Biochemist: Which surface of the target, the large ribosomal subunit protein bL21, does this nanobody cover? The sequences, numbered sequentially along each chain, are as follows.
Target, bL21: MSYAIVQISGKQYKVSEGDKITVARLEAEEGETVKITDVLLASNGTDVKIGEPLVAGAEVSIRITEHNRAPKIRVAKFKSKSKYRKVNGHKQLQTLVEVIKIKA
Starting nanobody: QVQLAETGGGLVQPGGARTLSCAASESSIKFILMGWYRQAPGKPRELVAEINSYGRTKYGDSLKGRFTISRDNAANTVNLQMNNLAPEDTALYYCNAEEGKPHYYIEYWGQGTQVTVSS

A model of the two together, with the target as the first chain:
């Protein structure tokens, strides 16, 4: 029922408690909890707080579950070119997280 | 990887005193906040005390001024002096610390130390 919209590394995510999502790489280690304070909007199911630009006092707790998802190997039509994709590894810098708590 | 290690728990008589101590494994990290939480069986975890890097403190509502938090920033330790202990203070006490980053902070927890107040 409750959800928030948060900003992480310039990208926005709609999150609810229990969600498992992939975000831009965070500096915390696996198993550690990160508290995101860049909350743009928060809802408890009946009331919505809209940030101007941030909702004061709001935070979202997430747990780091994994860094750097293994690349999905395309079966593929681009086999000879796939080795250069690692040079542009920005898309490989990702963190899988679980949303633990939304405080608004 | 940062680890928080609590010490000072154990069995104590009513009216007694205890000092809990918590040390962080990384002395070079500057924590913006350190503190103590507790959880009695069947109850939610609650704030006992927290202290920021400038020494500002906050205490849980139910403590009636019996507890004092302090920290040593150079050693990255936080202590909780508990006085006039009563059976309702029986709980698992957890050390907590927060490390600041530009747009978020990282929260660390210890494994907890048991304080048991018996007659």
């Amino acid at each position: 029922m409750s959800y928030a919209i948060v900003q992480i590394s310039g990208k926005q995510y709609k999150v609810s408690e229990g969600d498992k999502i992939t975000v831009a790489r965070l500096e915390a280690e696996e198993g550690e909890t990160v508290k995101i304070t860049d909350v743009l909007l928060a809802s408890n199911g009946t009331d919505v707080k809209i940030g101007e630009p941030l909702v004061a006092g709001a935070e979202v707790s997430i747990r780091i579950t994994e860094h750097n998802r293994a690349p999905k190997i395309r079966v593929a039509k681009f086999k000879s070119k796939s080795k250069y994709r690692k040079v542009n590894g920005h898309k490989q810098l990702q963190t899988l997280v679980e949303v633990i708590k939304i405080k608004a | 990887q940062v680890q928080l290690a609590e010490t000072g728990g154990g069995l104590v008589q009513p009216g007694g005193a205890r000092t809990l101590s918590c040390a962080a494994s990384e002395s070079s990290i500057k924590f913006i906040l350190m503190g103590w939480y507790r959880q009695a069986p069947g109850k939610p975890r609650e704030l006992v005390a927290e202290i920021n890097s400038y020494g500002r403190t906050k205490y849980g509502d139910s403590l009636k001024g019996r507890f004092t938090i302090s920290r040593d920033n150079a050693a990255n330790t936080v202590n909780l002096q508990m006085n006039n202990l009563a059976p309702e203070d029986t709980a698992l006490y957890y050390c907590n610390a927060e490390e600041g980053k530009p747009h978020y902070y990282i929260e660390y927890w210890g494994q907890g130390t048991q304080v048991t107040v018996s007659s």

Structural biologist: It covers one strand, E32 to I36, and the loops on either side, L26 to E29 and T37 to D38. It is a mixed surface: acids at E27, E29, E32 and D38, a base at K35, and a greasy patch of L26, V34 and I36. Nearly all the binder's contacts come from CDR3, residues 98 to 108, with framework Q1 resting on E29. Binder residues 105 and 107 pair backbone to backbone with target K35 and T33. Everything here, structures and outcomes alike, is computed; nothing has been measured in a laboratory.

Biochemist: The first design carries I106->K. What does I106 do beforehand?

Structural biologist: I106 sits in CDR3 against target A28 and E32. The mutation is computed to be unfavorable, so the starting design stays the best so far. The model gives K106 no reliable position. Probably a charged chain is a poor replacement for a greasy one beside A28, even with acids nearby.

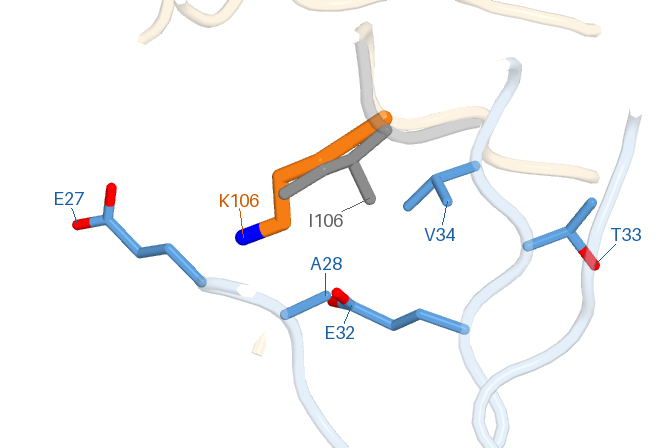
Close-up of I106->K near target E27, A28, E32, T33 and V34, with the old side chain gray, the new one orange and the target's residues blue. These views use one predicted model apiece and draw its polar contacts as dashes; the text counts only contacts that most of the models share.

Biochemist: Next, H103->Q. H103 hydrogen-bonds to target D38. Can glutamine stand in?

Structural biologist: This design ranks worse and is set aside. Glutamine is polar and could in principle hydrogen-bond too, but the prediction doesn't settle on a place for Q103. The contacts don't explain the loss further.

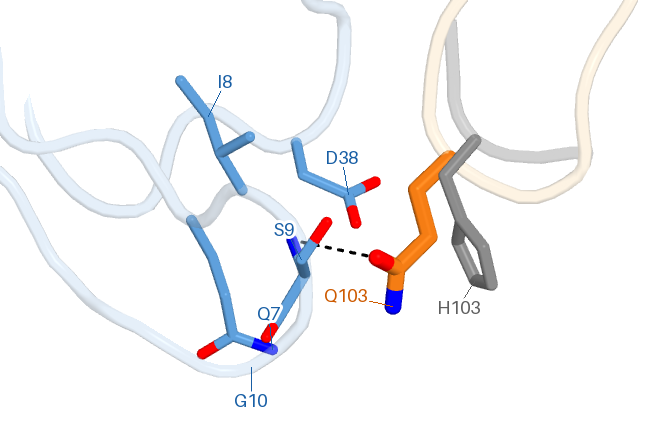
Close-up of H103->Q, with target Q7, I8, S9, G10 and D38 drawn.

Biochemist: Then a pair, Y104->R/Y108->W. What do the two tyrosines touch?

Structural biologist: Y104 is the binder's main greasy contact: it covers target L26, V34 and I36, and its side chain hydrogen-bonds to the backbone of E27. Y108 lies against E32. Together the mutations are computed to be unfavorable, and neither new side chain is placed with confidence. A charged arginine likely suits that greasy patch badly, but the pair can't show which change costs more.

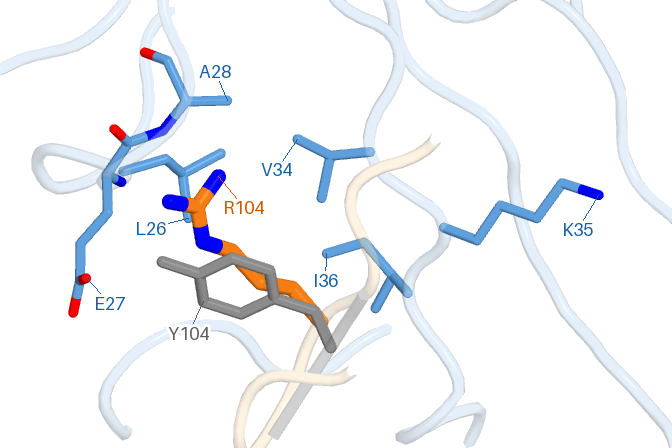
Close-up of Y104->R laid onto the earlier design's pose, with target L26, E27, A28, V34, K35 and I36.

Biochemist: Y104->D changes that same tyrosine alone. How does it fare?

Structural biologist: It also ranks worse, and here the loss belongs to position 104 alone. D104 has no dependable pose. The likely reason is that aspartate is small and charged, so it can't replace the tyrosine's broad greasy contact.

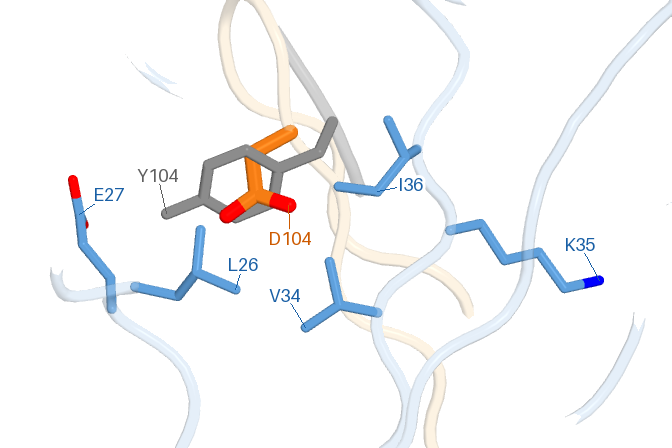
Close-up of Y104->D laid onto the earlier design's pose, with target L26, E27, V34, K35 and I36.

Biochemist: K101->R/Y104->L keeps a positive charge at 101 and a greasy residue at 104. K101 forms a salt bridge with target E27, doesn't it?

Structural biologist: It does, and it lies against E27 as well. Even so, the pair is predicted to be unfavorable, with both new residues poorly resolved. Leucine is greasy but lacks the tyrosine's hydroxyl and ring, which may matter here. Arginine's share of the loss is unknown.

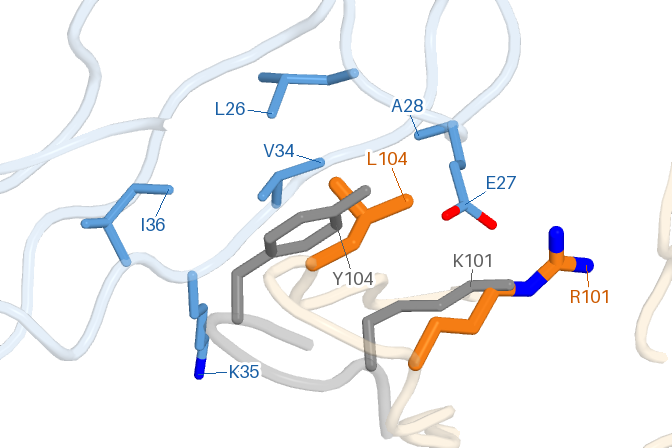
Close-up of Y104->L and K101->R laid onto the earlier design's pose, with target L26, E27, A28, V34, K35 and I36.

Biochemist: Now K101->Q/Y105->F. What is Y105's role?

Structural biologist: Its backbone pairs with target K35, while its side chain lies against K35 and T37 and hydrogen-bonds to E59. The design ranks worse than the best so far, still the starting one, and neither Q101 nor F105 gets a trustworthy position. Glutamine has no charge to offer E27, and phenylalanine has no hydroxyl for E59. Either could contribute.

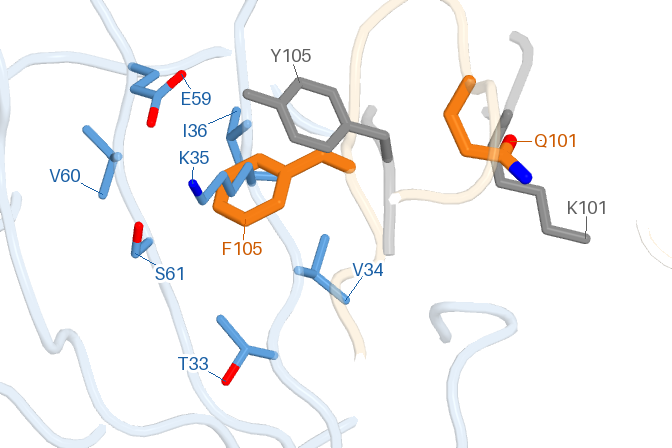
Close-up of Y105->F and K101->Q laid onto the earlier design's pose, with target T33, V34, K35, I36, E59, V60 and S61.

Biochemist: Y105->D/E107->L moves the acid from one position to another. What does E107 do first?

Structural biologist: E107 pairs through its backbone with target T33, lies against T33 and K35, and forms a salt bridge with K35. The double mutation is computed to be unfavorable, and the model is unsure of both new side chains. Leucine can't form the salt bridge with K35, and D105 may sit poorly near E59, but the two effects aren't separated.

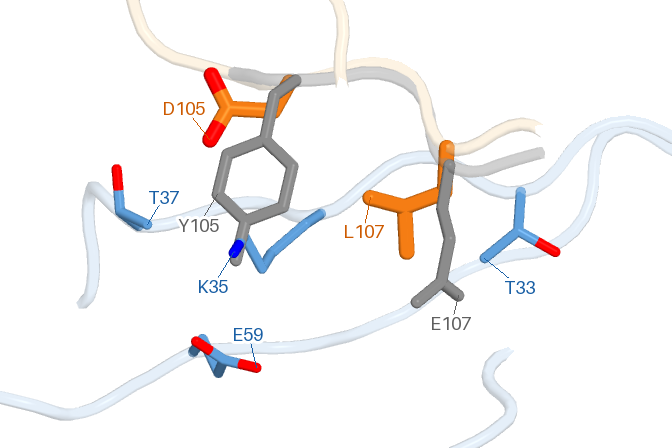
Close-up of Y105->D and E107->L, with target T33, K35, T37 and E59.

Biochemist: Y105->V alone takes away the ring and the hydroxyl. What happens?

Structural biologist: It ranks better, and becomes the best design so far. V105 keeps the backbone pairing with K35 but loses the side-chain contacts with K35, T37 and E59. The contacts listed therefore don't explain the gain; they suggest only that the tyrosine side chain is dispensable here.

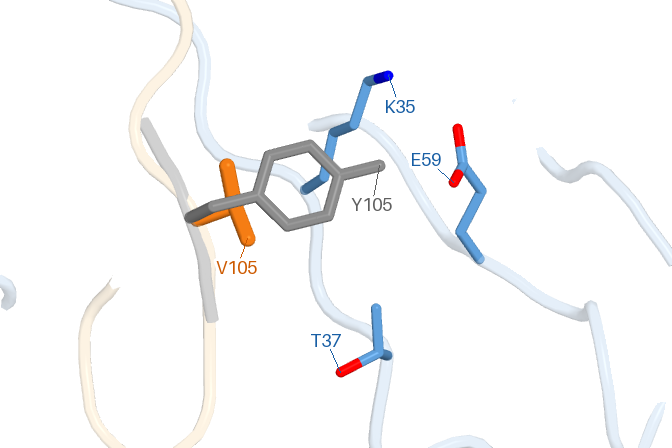
Close-up of Y105->V, with target K35, T37 and E59.

Biochemist: With V105 carried forward, H103->I/Y108->H is tried. The old residues hydrogen-bond to D38 and lie against E32, respectively. Does the pair help?

Structural biologist: No, it ranks far worse. Neither I103 nor H108 settles into a confident pose. Isoleucine can't hydrogen-bond to D38 through its side chain, which is a plausible part of the cost, though histidine at 108 may add to it.

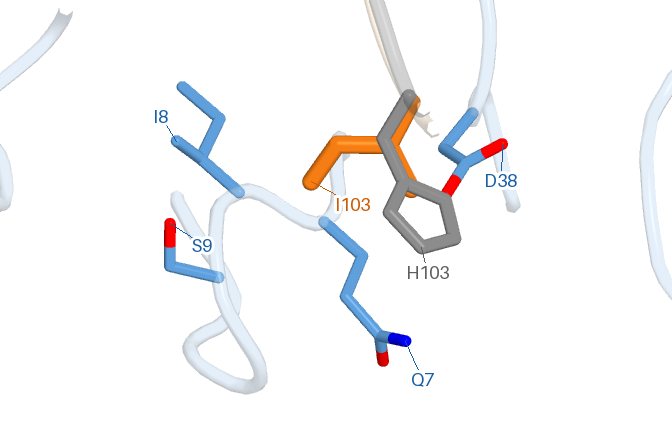
Close-up of H103->I, with target Q7, I8, S9 and D38.

Biochemist: K101->A/E107->N touches two salt bridges at once, K101 with E27 and E107 with K35. How large is the effect?

Structural biologist: Large: the design is computed to be far less favorable than the best so far. Both replacements are uncharged, so neither salt bridge can form, and the model can't place A101 or N107 reliably. Losing both charges is the likely reason, in unknown proportions.

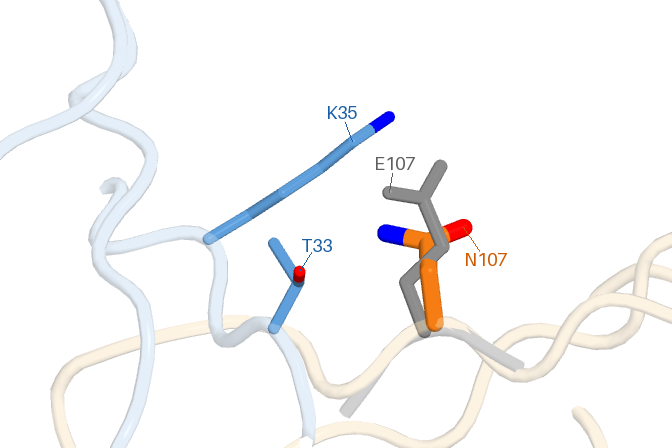
Close-up of E107->N laid onto the earlier design's pose, with target T33 and K35.

Biochemist: Y108->W now comes by itself, exchanging one aromatic for a larger one beside E32. What is the prediction?

Structural biologist: Strongly unfavorable, and this time position 108 alone is responsible. W108 has no well-defined place. Tryptophan is bulkier than tyrosine and brings no charge to meet E32, which may be why.

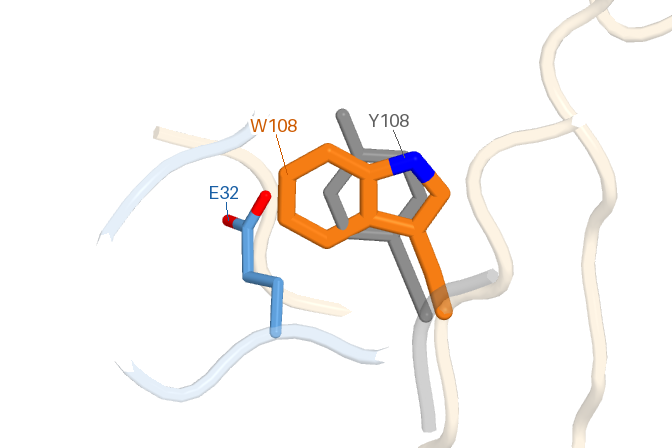
Close-up of Y108->W, with target E32.

Biochemist: E98->D/Y108->K shortens one acid and puts a base at 108. E98 forms a salt bridge with target K35, and Y108 lies against E32. What follows?

Structural biologist: The pair ranks better and replaces the best design so far. D98 keeps the salt bridge with K35. K108 lies against E32 and adds a salt bridge with it, while the unchanged I106 now also touches E27. A positive charge facing E32 is a sensible explanation, but the pair doesn't isolate it from E98->D.

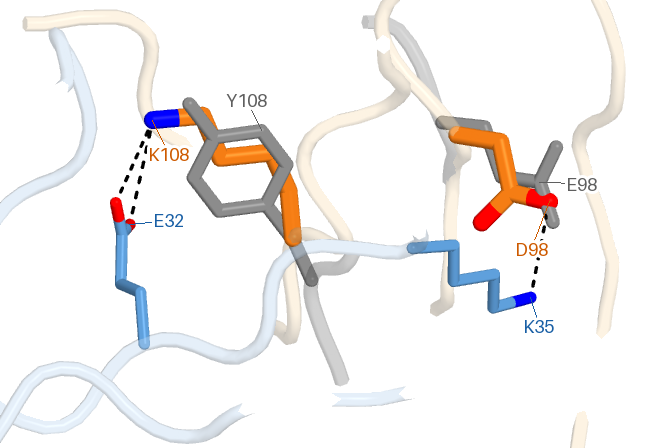
Close-up of Y108->K and E98->D, with target E32 and K35.

Biochemist: On that background, K101->F/H103->Y places two aromatics where K101 meets E27 and H103 meets D38. Is that tolerated?

Structural biologist: It is computed to be strongly unfavorable, with no clear pose for either residue. Phenylalanine gives up the charge that pairs with E27. Tyrosine can still hydrogen-bond, so its part in the loss is less clear.

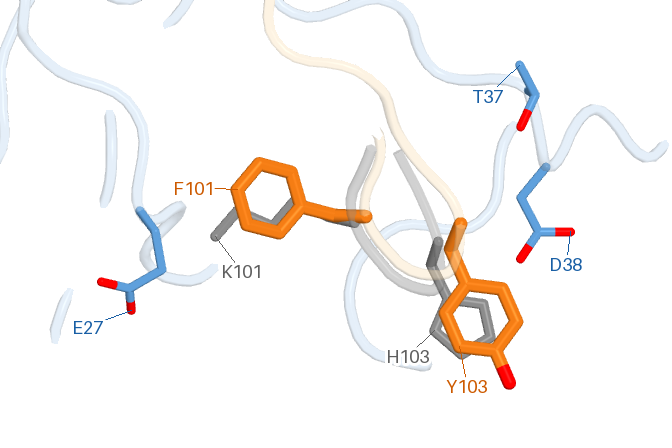
Close-up of H103->Y and K101->F, with target E27, T37 and D38.

Biochemist: Y104->D/I106->L revisits the greasy contacts. Y104 still covers L26, V34 and I36, and I106 now rests on E27 and A28. The outcome?

Structural biologist: Far worse than the best so far. The model can't fix D104 or L106 in place. Y104->D was already unfavorable alone, so it probably accounts for some of the loss; whether leucine at 106 hurts remains open.

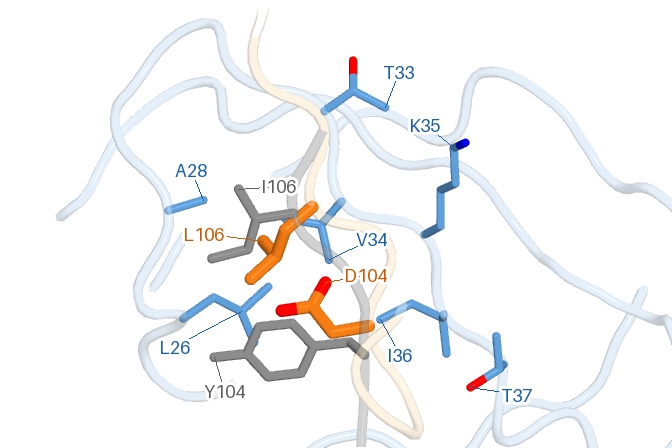
Close-up of Y104->D and I106->L laid onto the earlier design's pose, with target L26, A28, T33, V34, K35, I36 and T37.

Biochemist: S28->N/V105->L joins a CDR1 change to a slightly larger greasy residue at 105. S28 has no steady target contact, and V105 pairs with K35 through its backbone. How does this do?

Structural biologist: It ranks better and becomes the best design so far. N28 makes no steady contact either. L105 keeps the backbone pairing and now lies against K35, as does D98. The larger side chain's added contact may help, though S28->N was made alongside it and can't be ruled out as a contributor.

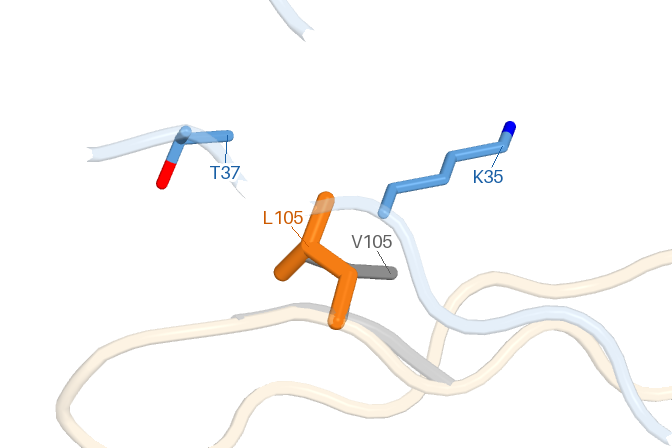
Close-up of V105->L, with target K35 and T37.

Biochemist: H103->I/L105->H puts a greasy residue opposite D38 and a polar ring beside K35. What does the prediction say?

Structural biologist: It ranks far worse, with both new side chains left uncertain. I103 again can't supply a side-chain hydrogen bond to D38, and H105 replaces a greasy residue with a polar one. The pair doesn't divide the blame.

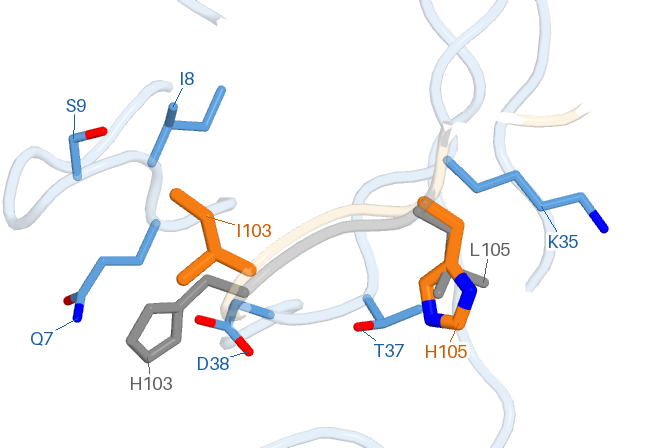
Close-up of H103->I and L105->H, with target Q7, I8, S9, K35, T37 and D38.

Biochemist: H103->R offers D38 a full positive charge in place of the histidine's hydrogen bond. Is that an improvement?

Structural biologist: It is computed to be unfavorable, even though R103 does form the expected salt bridge with D38. The contacts don't explain this; evidently, gaining a salt bridge doesn't guarantee a better prediction.

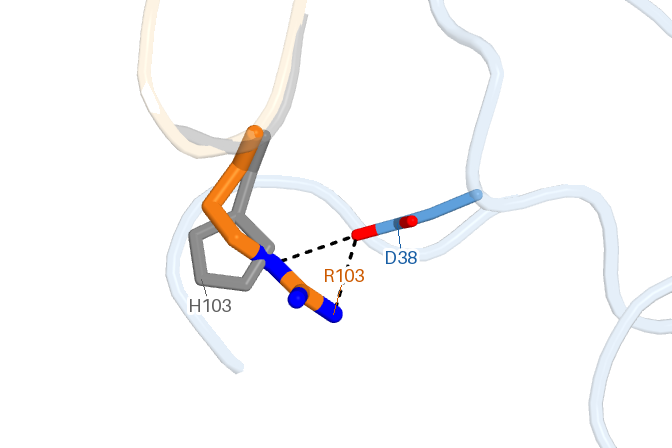
Close-up of H103->R, with target D38.

Biochemist: So which design comes out on top?

Structural biologist: The one with S28->N, E98->D, Y105->L and Y108->K together. It ranks far better than the starting nanobody, and its predicted interface is confident.
Final nanobody: QVQLAETGGGLVQPGGARTLSCAASESNIKFILMGWYRQAPGKPRELVAEINSYGRTKYGDSLKGRFTISRDNAANTVNLQMNNLAPEDTALYYCNADEGKPHYLIEKWGQGTQVTVSS

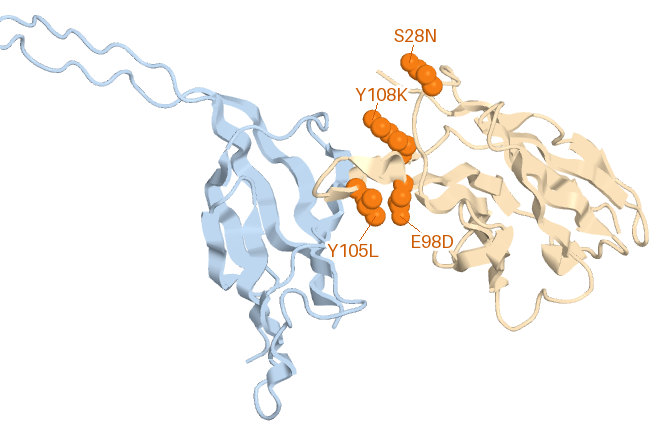
The whole final complex, with the target pale blue, the binder pale orange and the side chains that differ from the start shown as orange spheres.

Biochemist: What, then, does this target want from a binder?

Structural biologist: The predictions favor a CDR3 that pairs with the strand and matches its charges. At 104, they favor tyrosine over L26, V34 and I36: aspartate fails alone, while arginine and leucine fail only in pairs. At 103, histidine facing D38 is preferred; glutamine and arginine each lose alone.

Biochemist: And the charged positions?

Structural biologist: Keep an acid at 98 and at 107 for K35, and lysine at 101 for E27. The replacements at 101 and 107 were all tested in pairs, so that advice is less certain. At 108, lysine facing E32 looks promising, though it arrived with E98->D; avoid tryptophan, which fails alone.

Biochemist: That leaves 105 and 106.

Structural biologist: At 105, a modest greasy side chain is favored. Valine beats tyrosine on its own, and leucine does better still, though together with S28->N. At 106, keep isoleucine near E27 and A28 and avoid lysine; leucine was never tested alone. Above all, judge a mutation by its whole predicted outcome: V105 gains while losing contacts, and R103 loses despite a salt bridge.